The site on this YciI family protein from Phyllobacteriaceae poses a mixed chemical problem. A helix presents acidic, basic and neutral polar side chains close together, while the adjoining loop and strand offer backbone groups and small nonpolar surfaces. The binder, an antibody Fv, has to accommodate both.

Target sequence: MQYAILIYGTEGFFERLPEEEQEIALQHHRDLQAELDEKGTLGPVARLMDTSSAMTVRKRGESVLVLDGPFAETKEQLLGLYIIECASIDEAIEQAKKLPAGVAAYEVRPVGWGGGTISDDTD

Starting design: VH: QVQLQESGPGLVAPSQSLSITCTVSGFSLTDYVVNWVRQPPGKGLEWLGMIKGDGSTFYNSALKSRLSISKDNSKSQVFLKMNSLHTDDTARYYCARTGLGGFGYWGQGTTLTVSS VL: DIVLTQSPASLSASVGETVTITCRASGNIDWWVAWYQQKQGKSPQLLVYYAEILLDGVPSRFSGSGSGTQYSLKINSLQPEDFGSYYCQHKYYNSATFGGGTKLEIK

Co-folded model of the target and the binder:
Amino acid sequence: MQYAILIYGTEGFFERLPEEEQEIALQHHRDLQAELDEKGTLGPVARLMDTSSAMTVRKRGESVLVLDGPFAETKEQLLGLYIIECASIDEAIEQAKKLPAGVAAYEVRPVGWGGGTISDDTD
Amino acid sequence: QVQLQESGPGLVAPSQSLSITCTVSGFSLTDYVVNWVRQPPGKGLEWLGMIKGDGSTFYNSALKSRLSISKDNSKSQVFLKMNSLHTDDTARYYCARTGLGGFGYWGQGTTLTVSS
Amino acid sequence: DIVLTQSPASLSASVGETVTITCRASGNIDWWVAWYQQKQGKSPQLLVYYAEILLDGVPSRFSGSGSGTQYSLKINSLQPEDFGSYYCQHKYYNSATFGGGTKLEIK
């Protein structure tokens, strides 16, 4: 079953860390990705750009509002995600525990249903 | 210690079918991804496909109609089958396990010659 | 499907020279790039993964770099054991593809 690991944190916090601490955090991500990949359980992984480049679309009846910025102005924002294959939420939580401490929070949620693939075909 | 070893028929006639076996040790096929790669003489590497721990398979789109990958977890063997062989299928065939951030573990490969 | 174009297809260099091999992707492939070395008559060996991370035991004279659609493998101060063929690879999800290869020969 697929699970999302949603990465939330304060924008810019990672970039303000000393370079050594940045590299340690990135290595946790690389290690997790390599481990899941060799098992065939790594799905899509994405790091989002800052919310300064975000746009929010809301529709009410026939009206469409397009607003600058994220859905909500909060202290912690969605920074990225993993989609992974696990047998249970407990196993998905064990994977999230391997991600960097003290940098972000990791929300684990089952994927209800999903589809589509961003094509890499060059036809 | 992770090891992979390919074995196959060596020589096959055109239009026949190929079956190559990858025998693995040092890991469980239920837990890891195994890939097939070929290399024609004097040419580059071509990924053929893979089989995941759960048995799901994925193939090079150009060859998908002719390829089948399967495995026997209890015998630690992965099988590559290819139909409708051409002389262009002459190559060294490798199995490789995903790991270490890429294909970290390779067999020695086995040569297939497709000739009349 | 992503197509990887390596250049040059072959390269002659002397021991002690620095060489650069490039890999251009038909689309953005981010950090999911690996580099392999294949000595004549041998299986490929992984050198670099995630574009720039050296596998343990690979000499520091090797370095990978790049972003987006363009990636490079640089070999500083060539040694006799560095001659052979080099391949870039993109592994994405449930597929993989190799570049056409670069043969590095002694001048």
């Amino acid at each position: 079953m697929q699970y999302a690991i949603l990465i939330y944190g304060t924008e810019g916090f990672f970039e303000r860390l000393p370079e050594e601490e940045q590299e340690i955090a990135l290595q946790h991500h690389r290690d997790l990705q390599a481990e899941l990949d060799e098992k065939g359980t790594l799905g899509p992984v994405a790091r989002l750009m800052d919310t300064s480049s975000a746009m929010t679309v809301r529709k009410r009846g026939e009206s469409v509002l397009v607003l600058d910025g994220p859905f909500a102005e909060t202290k912690e924002q969605l920074l990225g995600l993993y989609i992974i294959e696990c047998a249970s939420i407990d196993e998905a939580i064990e994977q999230a525990k391997k991600l960097p401490a003290g940098v972000a929070a990791y929300e684990v949620r089952p994927v209800g249903w999903g589809g589509g693939t961003i094509s890499d075909d060059t036809d | 210690q992770v090891q992979l070893q390919e074995s196959g028929p060596g020589l096959v006639a055109p239009s026949q079918s190929l079956s190559i076996t990858c025998t693995v040790s040092g890991f469980s096929l239920t837990d890891y991804v195994v890939n097939w790669v070929r290399q024609p003489p004097g040419k580059g590497l071509e990924w053929l496909g893979m089989i995941k721990g759960d048995g799901s398979t994925f193939y090079n789109s150009a060859l998908k109609s002719r390829l089948s990958i399967s495995k026997d977890n209890s015998k630690s063997q992965v099988f590559l089958k290819m139909n409708s062989l051409h002389t262009d299928d002459t190559a060294r065939y490798y199995c490789a396990r995903t790991g270490l951030g890429g294909f970290g573990y390779w067999g020695q490969g086995t040569t297939l010659t497709v000739s009349s | 499907d992503i197509v990887l174009t390596q250049s040059p297809a072959s390269l002659s260099a002397s021991v002690g020279e620095t060489v650069t091999i490039t890999c251009r992707a038909s689309g953005n492939i981010d950090w999911w790039v690996a580099w392999y070395q294949q000595k004549q008559g041998k299986s490929p060996q992984l050198l670099v993964y995630y574009a720039e991370i050296l596998l343990d035991g690979v000499p520091s004279r090797f370095s990978g770099s790049g972003s987006g659609t363009q990636y490079s493998l640089k070999i500083n101060s060539l040694q006799p054991e560095d001659f052979g063929s080099y391949y870039c690879q993109h592994k994405y999800y449930n597929s993989a593809t190799f570049g056409g290869g670069t043969k590095l020969e002694i001048k």

All structures and binding outcomes here come from computation, not measurement. Numbering is sequential along each chain. Binder residues are labelled VH or VL, and unlabelled residues belong to the target. Each variant is compared with its parent sequence, the best design up to that point. Substitutions come in pairs, so neither member can take sole credit for an outcome.

## Variant 1

After VL W32I and VL I53W, the binder shows a large predicted loss in affinity. In the parent, VL Trp32 grazes Gln33 and Val45, and VL Ile53 lies against Arg30. The variant has no reliable modelled placement. Losing an aromatic ring in CDR-L1 or adding bulk in CDR-L2 could spoil the fit along the helix.

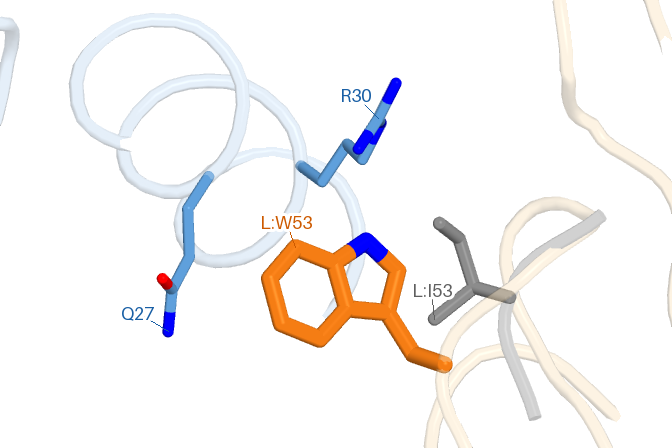
VL I53W near Gln27 and Arg30, with the old side chain gray, the new one orange and target residues blue. Throughout, dashed lines are the polar contacts of just the one model drawn; the discussion ignores those that don't recur across predictions.

## Variant 2

With VH G101S and VL S95L, predicted binding comes out weaker than for the parent sequence. VH Gly101 in CDR-H3 brushes Ala34, and serine adds only a light touch on Asp37. Neither residue at VL 95 holds a steady target contact. VH Thr98 loses its packing against Glu38, suggesting a disturbance of CDR-H3.

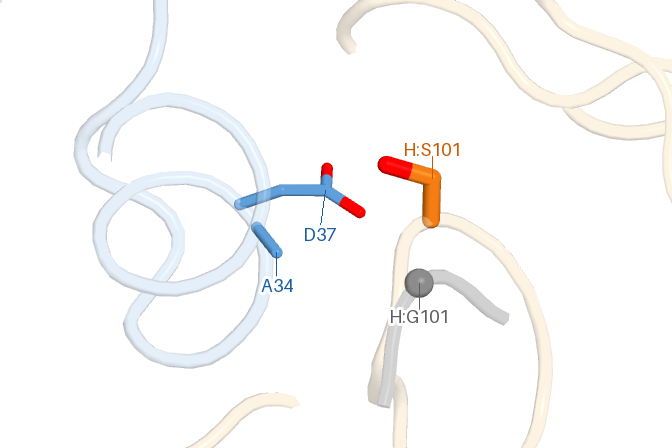
VH G101S beside Ala34 and Asp37.

## Variant 3

As a result of VH Y32H and VH V33I, much of the predicted affinity is lost. In the parent's CDR-H1, VH Tyr32 rests against Glu38, and VH Val33 forms a backbone-to-backbone hydrogen bond with it. No dependable complex emerges for the variant. A smaller ring or a bulkier neighbor may upset this close approach.

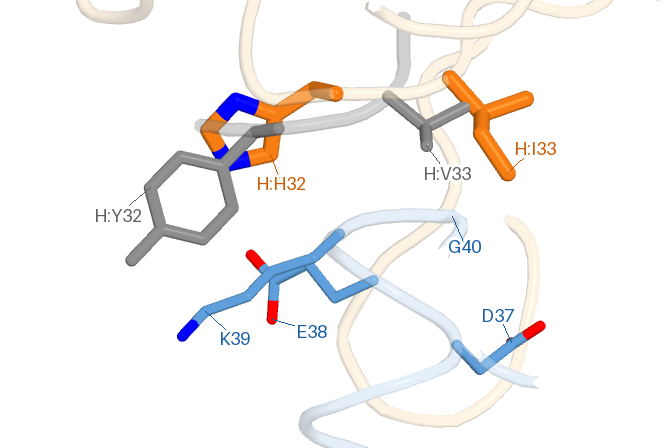
VH V33I and VH Y32H with Asp37, Glu38, Lys39 and Gly40.

## Variant 4

In the model, VH G99D with VL Y93A appears to compromise binding severely. VH Gly99 originally skims Glu38, while VL Tyr93 in CDR-L3 covers Gly43 and Pro44. The variant's orientation is uncertain, but both changes are plausible liabilities: aspartate puts negative charge near a glutamate, and alanine removes the ring that covers the strand.

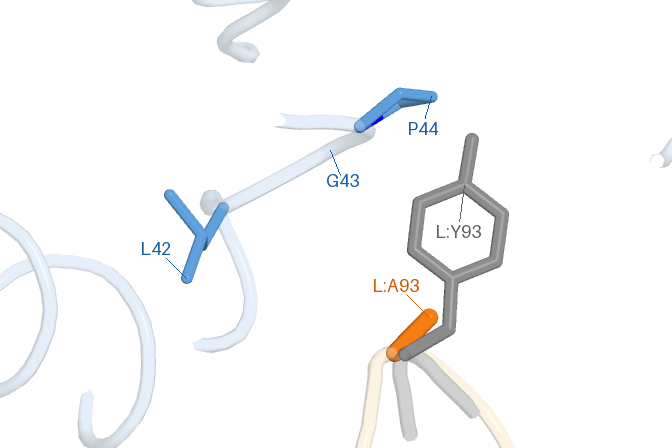
VL Y93A laid onto the parent's pose, with Leu42, Gly43 and Pro44.

## Variant 5

The interaction made by the VH R97E and VL K91P variant is predicted to lose considerable strength. The parent has salt bridges from VH Arg97 to Glu38 and from VL Lys91 to Asp37. Glutamate reverses the first charge, while proline removes the second and constrains the backbone. The model finds no convincing arrangement, consistent with this acidic patch needing positive partners.

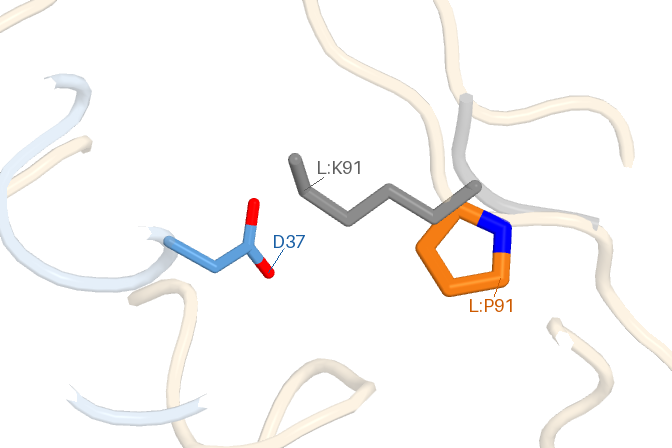
VL K91P laid onto the parent's pose, beside Asp37.

## Variant 6

VL Y50L and VL Y93F modify the binder next, and its predicted affinity falls sharply. In the parent, VL Tyr50 in CDR-L2 packs against Arg30 and hydrogen bonds to the Ala34 backbone, while VL Tyr93 covers the strand. The variant cannot be placed with confidence. Leucine lacks both ring and hydroxyl, which could explain the loss even if phenylalanine is tolerated.

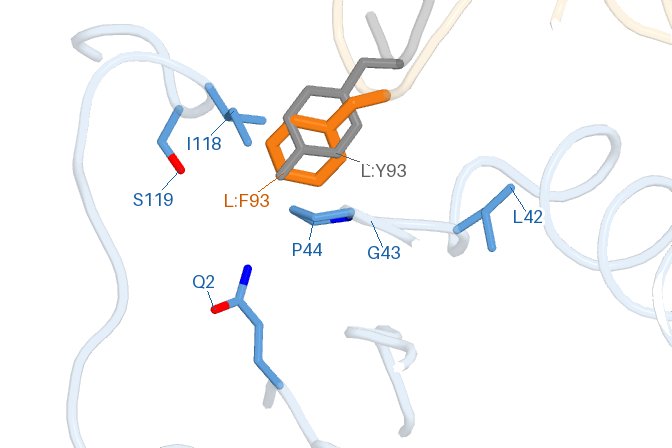
VL Y93F with Gln2, Leu42, Gly43, Pro44, Ile118 and Ser119.

## Variant 7

After VH D31S and VL D30Y, the binder shows a predicted gain in affinity, and this variant becomes the parent sequence. VH Ser31 only grazes Glu38 and Lys39, as the aspartate did, and VL position 30 has no steady target contact before or after. VL Tyr50 even loses its hydrogen bond to Ala34. The contacts do not explain the gain, although removing two negative charges may ease the approach to an acidic surface.

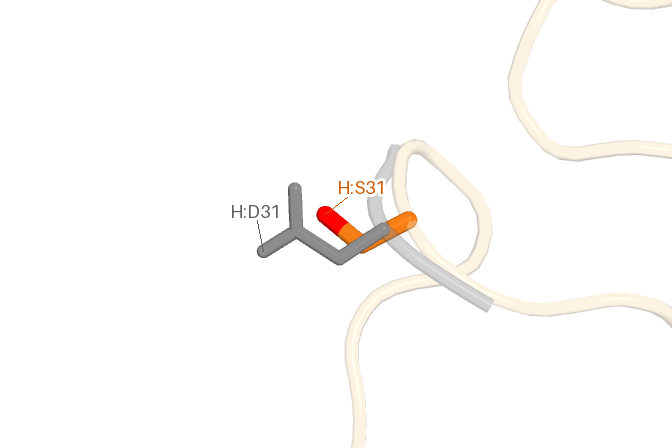
VH D31S, with no target residue close enough to be drawn.

## Variant 8

With VH S31F and VL K91T, predicted binding comes out far weaker than for the new parent. Phenylalanine adds bulk where VH Ser31 lightly meets Glu38 and Lys39, and threonine cannot reproduce the salt bridge from VL Lys91 to Asp37. No reliable complex is obtained. As in variant 5, loss of the lysine is a likely contributor.

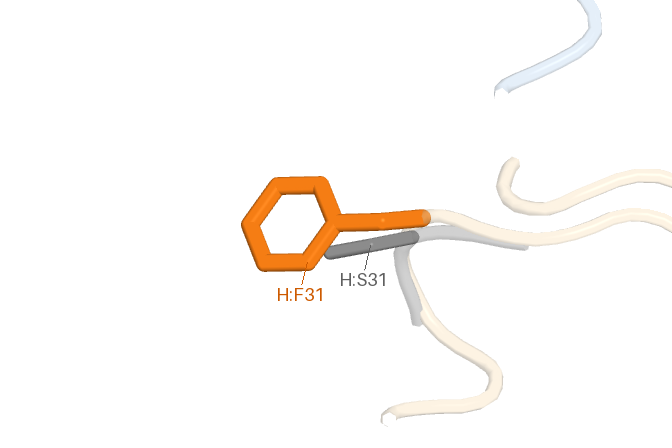
VH S31F laid onto the parent's pose, with no target residue close enough to be drawn.

## Variant 9

As a result of VH G101Y and VL Y93W, predicted affinity is lost. Where glycine brushed Ala34, VH Tyr101 packs against Gln33 and Ala34 and forms hydrogen bonds with Arg30, Gln33, Ala34 and Asp37. VL Trp93 extends the packing on Gly43 to Pro44 and Ile118. However, Glu38 loses its backbone bond to VH Val33 and its packing with VH Thr98. The new contacts seem not to compensate for that loosened hold.

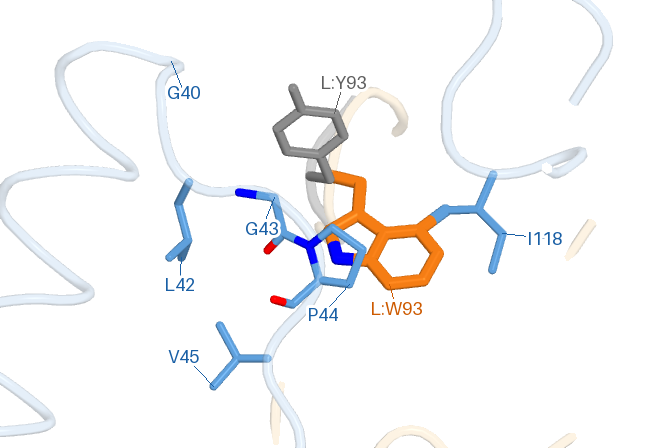
VL Y93W with Gly40, Leu42, Gly43, Pro44, Val45 and Ile118.

## Variant 10

According to the prediction, VL W32M with VL Y50Q appears to compromise binding heavily. VL Trp32 lightly touches Gln33, Leu42 and Val45, whereas methionine reaches only Val45. VL Gln50 keeps the hydrogen bond that tyrosine makes to Gln33 in this parent, but loses the packing against Arg30. Flexible side chains may be poor replacements for broad, rigid rings here.

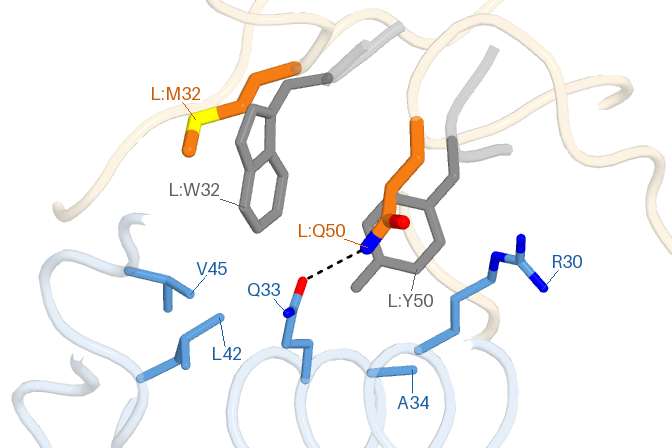
VL Y50Q and VL W32M with Arg30, Gln33, Ala34, Leu42 and Val45.

## Variant 11

The modelled interaction of the VH Y32E and VH G101V variant loses much of the parent's strength. Glutamate replaces the ring resting on Glu38 with a like charge, and valine puts a branched side chain where glycine skims Ala34. The binding geometry is unresolved, so repulsion and crowding remain inferences.

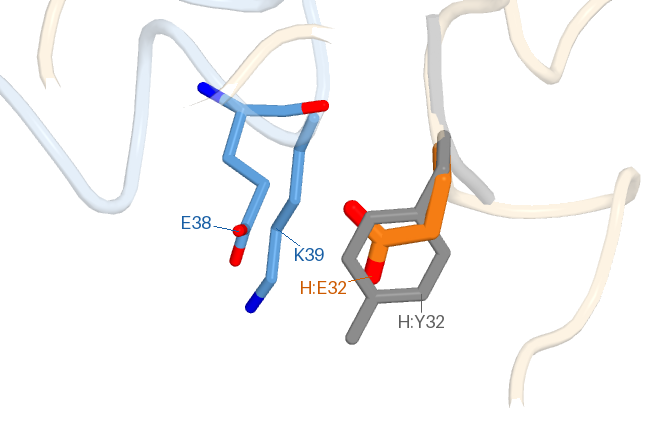
VH Y32E near Glu38 and Lys39.

## Variant 12

VH G101Y returns alongside VL Y92F, and predicted affinity falls steeply. In place of glycine's slight contact with Ala34, VH Tyr101 packs against Gln33 and hydrogen bonds to it. VL Phe92 rests on Ile118, whereas tyrosine grazed Pro44. These contacts do not account for the decline, though every variant replacing VH Gly101 fares worse, hinting that CDR-H3 benefits from its small size or flexibility.

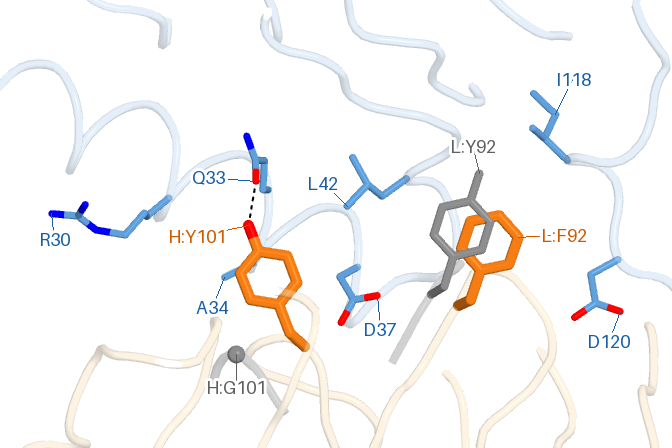
VH G101Y and VL Y92F with Arg30, Gln33, Ala34, Asp37, Leu42, Ile118 and Asp120.

## Variant 13

After VH L100K and VL W32Y, the binder shows a gain in predicted affinity, and both substitutions are carried forward. VH Lys100, like leucine, only brushes Glu38, although its charge may suit the acidic surroundings. VL Tyr32 exchanges tryptophan's glancing contacts for a hydrogen bond to Gln33. Neighboring VL Trp31 gains packing on Arg30 and regains the packing and hydrogen bond with Gln33 seen in the starting design. Tyrosine may help seat CDR-L1 against the helix.

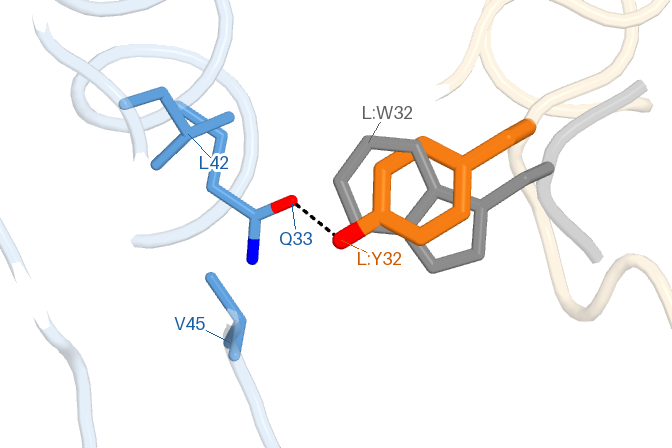
VL W32Y with Gln33, Leu42 and Val45.

## Variant 14

With VL Y32S and VL Y93T, predicted binding comes out much weaker than for the parent sequence. VL Ser32 loses the bond to Gln33 and has no steady target contact. VL Thr93 only skims Leu42, Gly43 and Pro44, where tyrosine packed against these and Thr117. The binder shifts, and VL Trp31 loses its hold on Arg30 and Gln33. Both replacements keep a hydroxyl, suggesting that the ring's reach and surface matter.

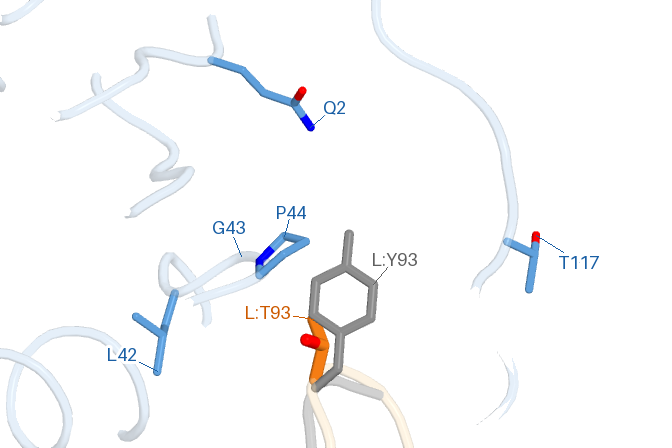
VL Y93T with Gln2, Leu42, Gly43, Pro44 and Thr117.

## The resulting design

Variant 13 is the best overall, carrying VH D31S, VH L100K, VL D30Y and VL W32Y. It is predicted to bind far better than the starting design, with moderate confidence in the modelled interface.

Final sequence: VH: QVQLQESGPGLVAPSQSLSITCTVSGFSLTSYVVNWVRQPPGKGLEWLGMIKGDGSTFYNSALKSRLSISKDNSKSQVFLKMNSLHTDDTARYYCARTGKGGFGYWGQGTTLTVSS VL: DIVLTQSPASLSASVGETVTITCRASGNIYWYVAWYQQKQGKSPQLLVYYAEILLDGVPSRFSGSGSGTQYSLKINSLQPEDFGSYYCQHKYYNSATFGGGTKLEIK

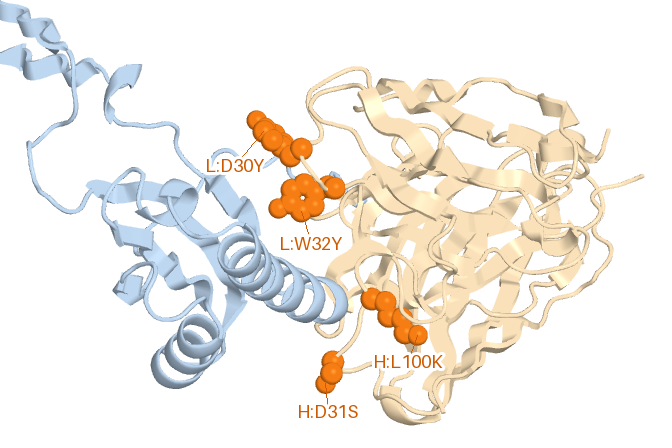
The final complex, with the target pale blue, the binder pale orange and side chains that differ from the start as orange spheres.

## What the target asks of a binder

The predictions favor positive partners for the acidic pair: VL Lys91 for Asp37 and VH Arg97 for Glu38. VH Tyr32, VH Thr98 and the VH Val33 backbone complete the hold on Glu38, while VH Lys52 hydrogen bonds to the Gly40 backbone.

Further along the helix, they favor aromatic side chains that can hydrogen bond. VL Trp31 and VL Tyr32 bond to Gln33, and VL Tyr50 to the Ala34 backbone. Arg30 receives packing from VL Trp31, VL Tyr50 and VL Ile53, and a salt bridge from VL Glu52. Over Leu42, Gly43, Pro44 and Thr117, tyrosine at VL 93 is preferred, as no variant replacing it improves.

Within the limits of paired substitutions, the predictions argue against placing negative charge near Glu38, removing either salt bridge to the acidic pair, replacing the interface rings with nonaromatic side chains, or enlarging VH Gly101. Added contacts are not expected to help if they loosen the hold on Glu38.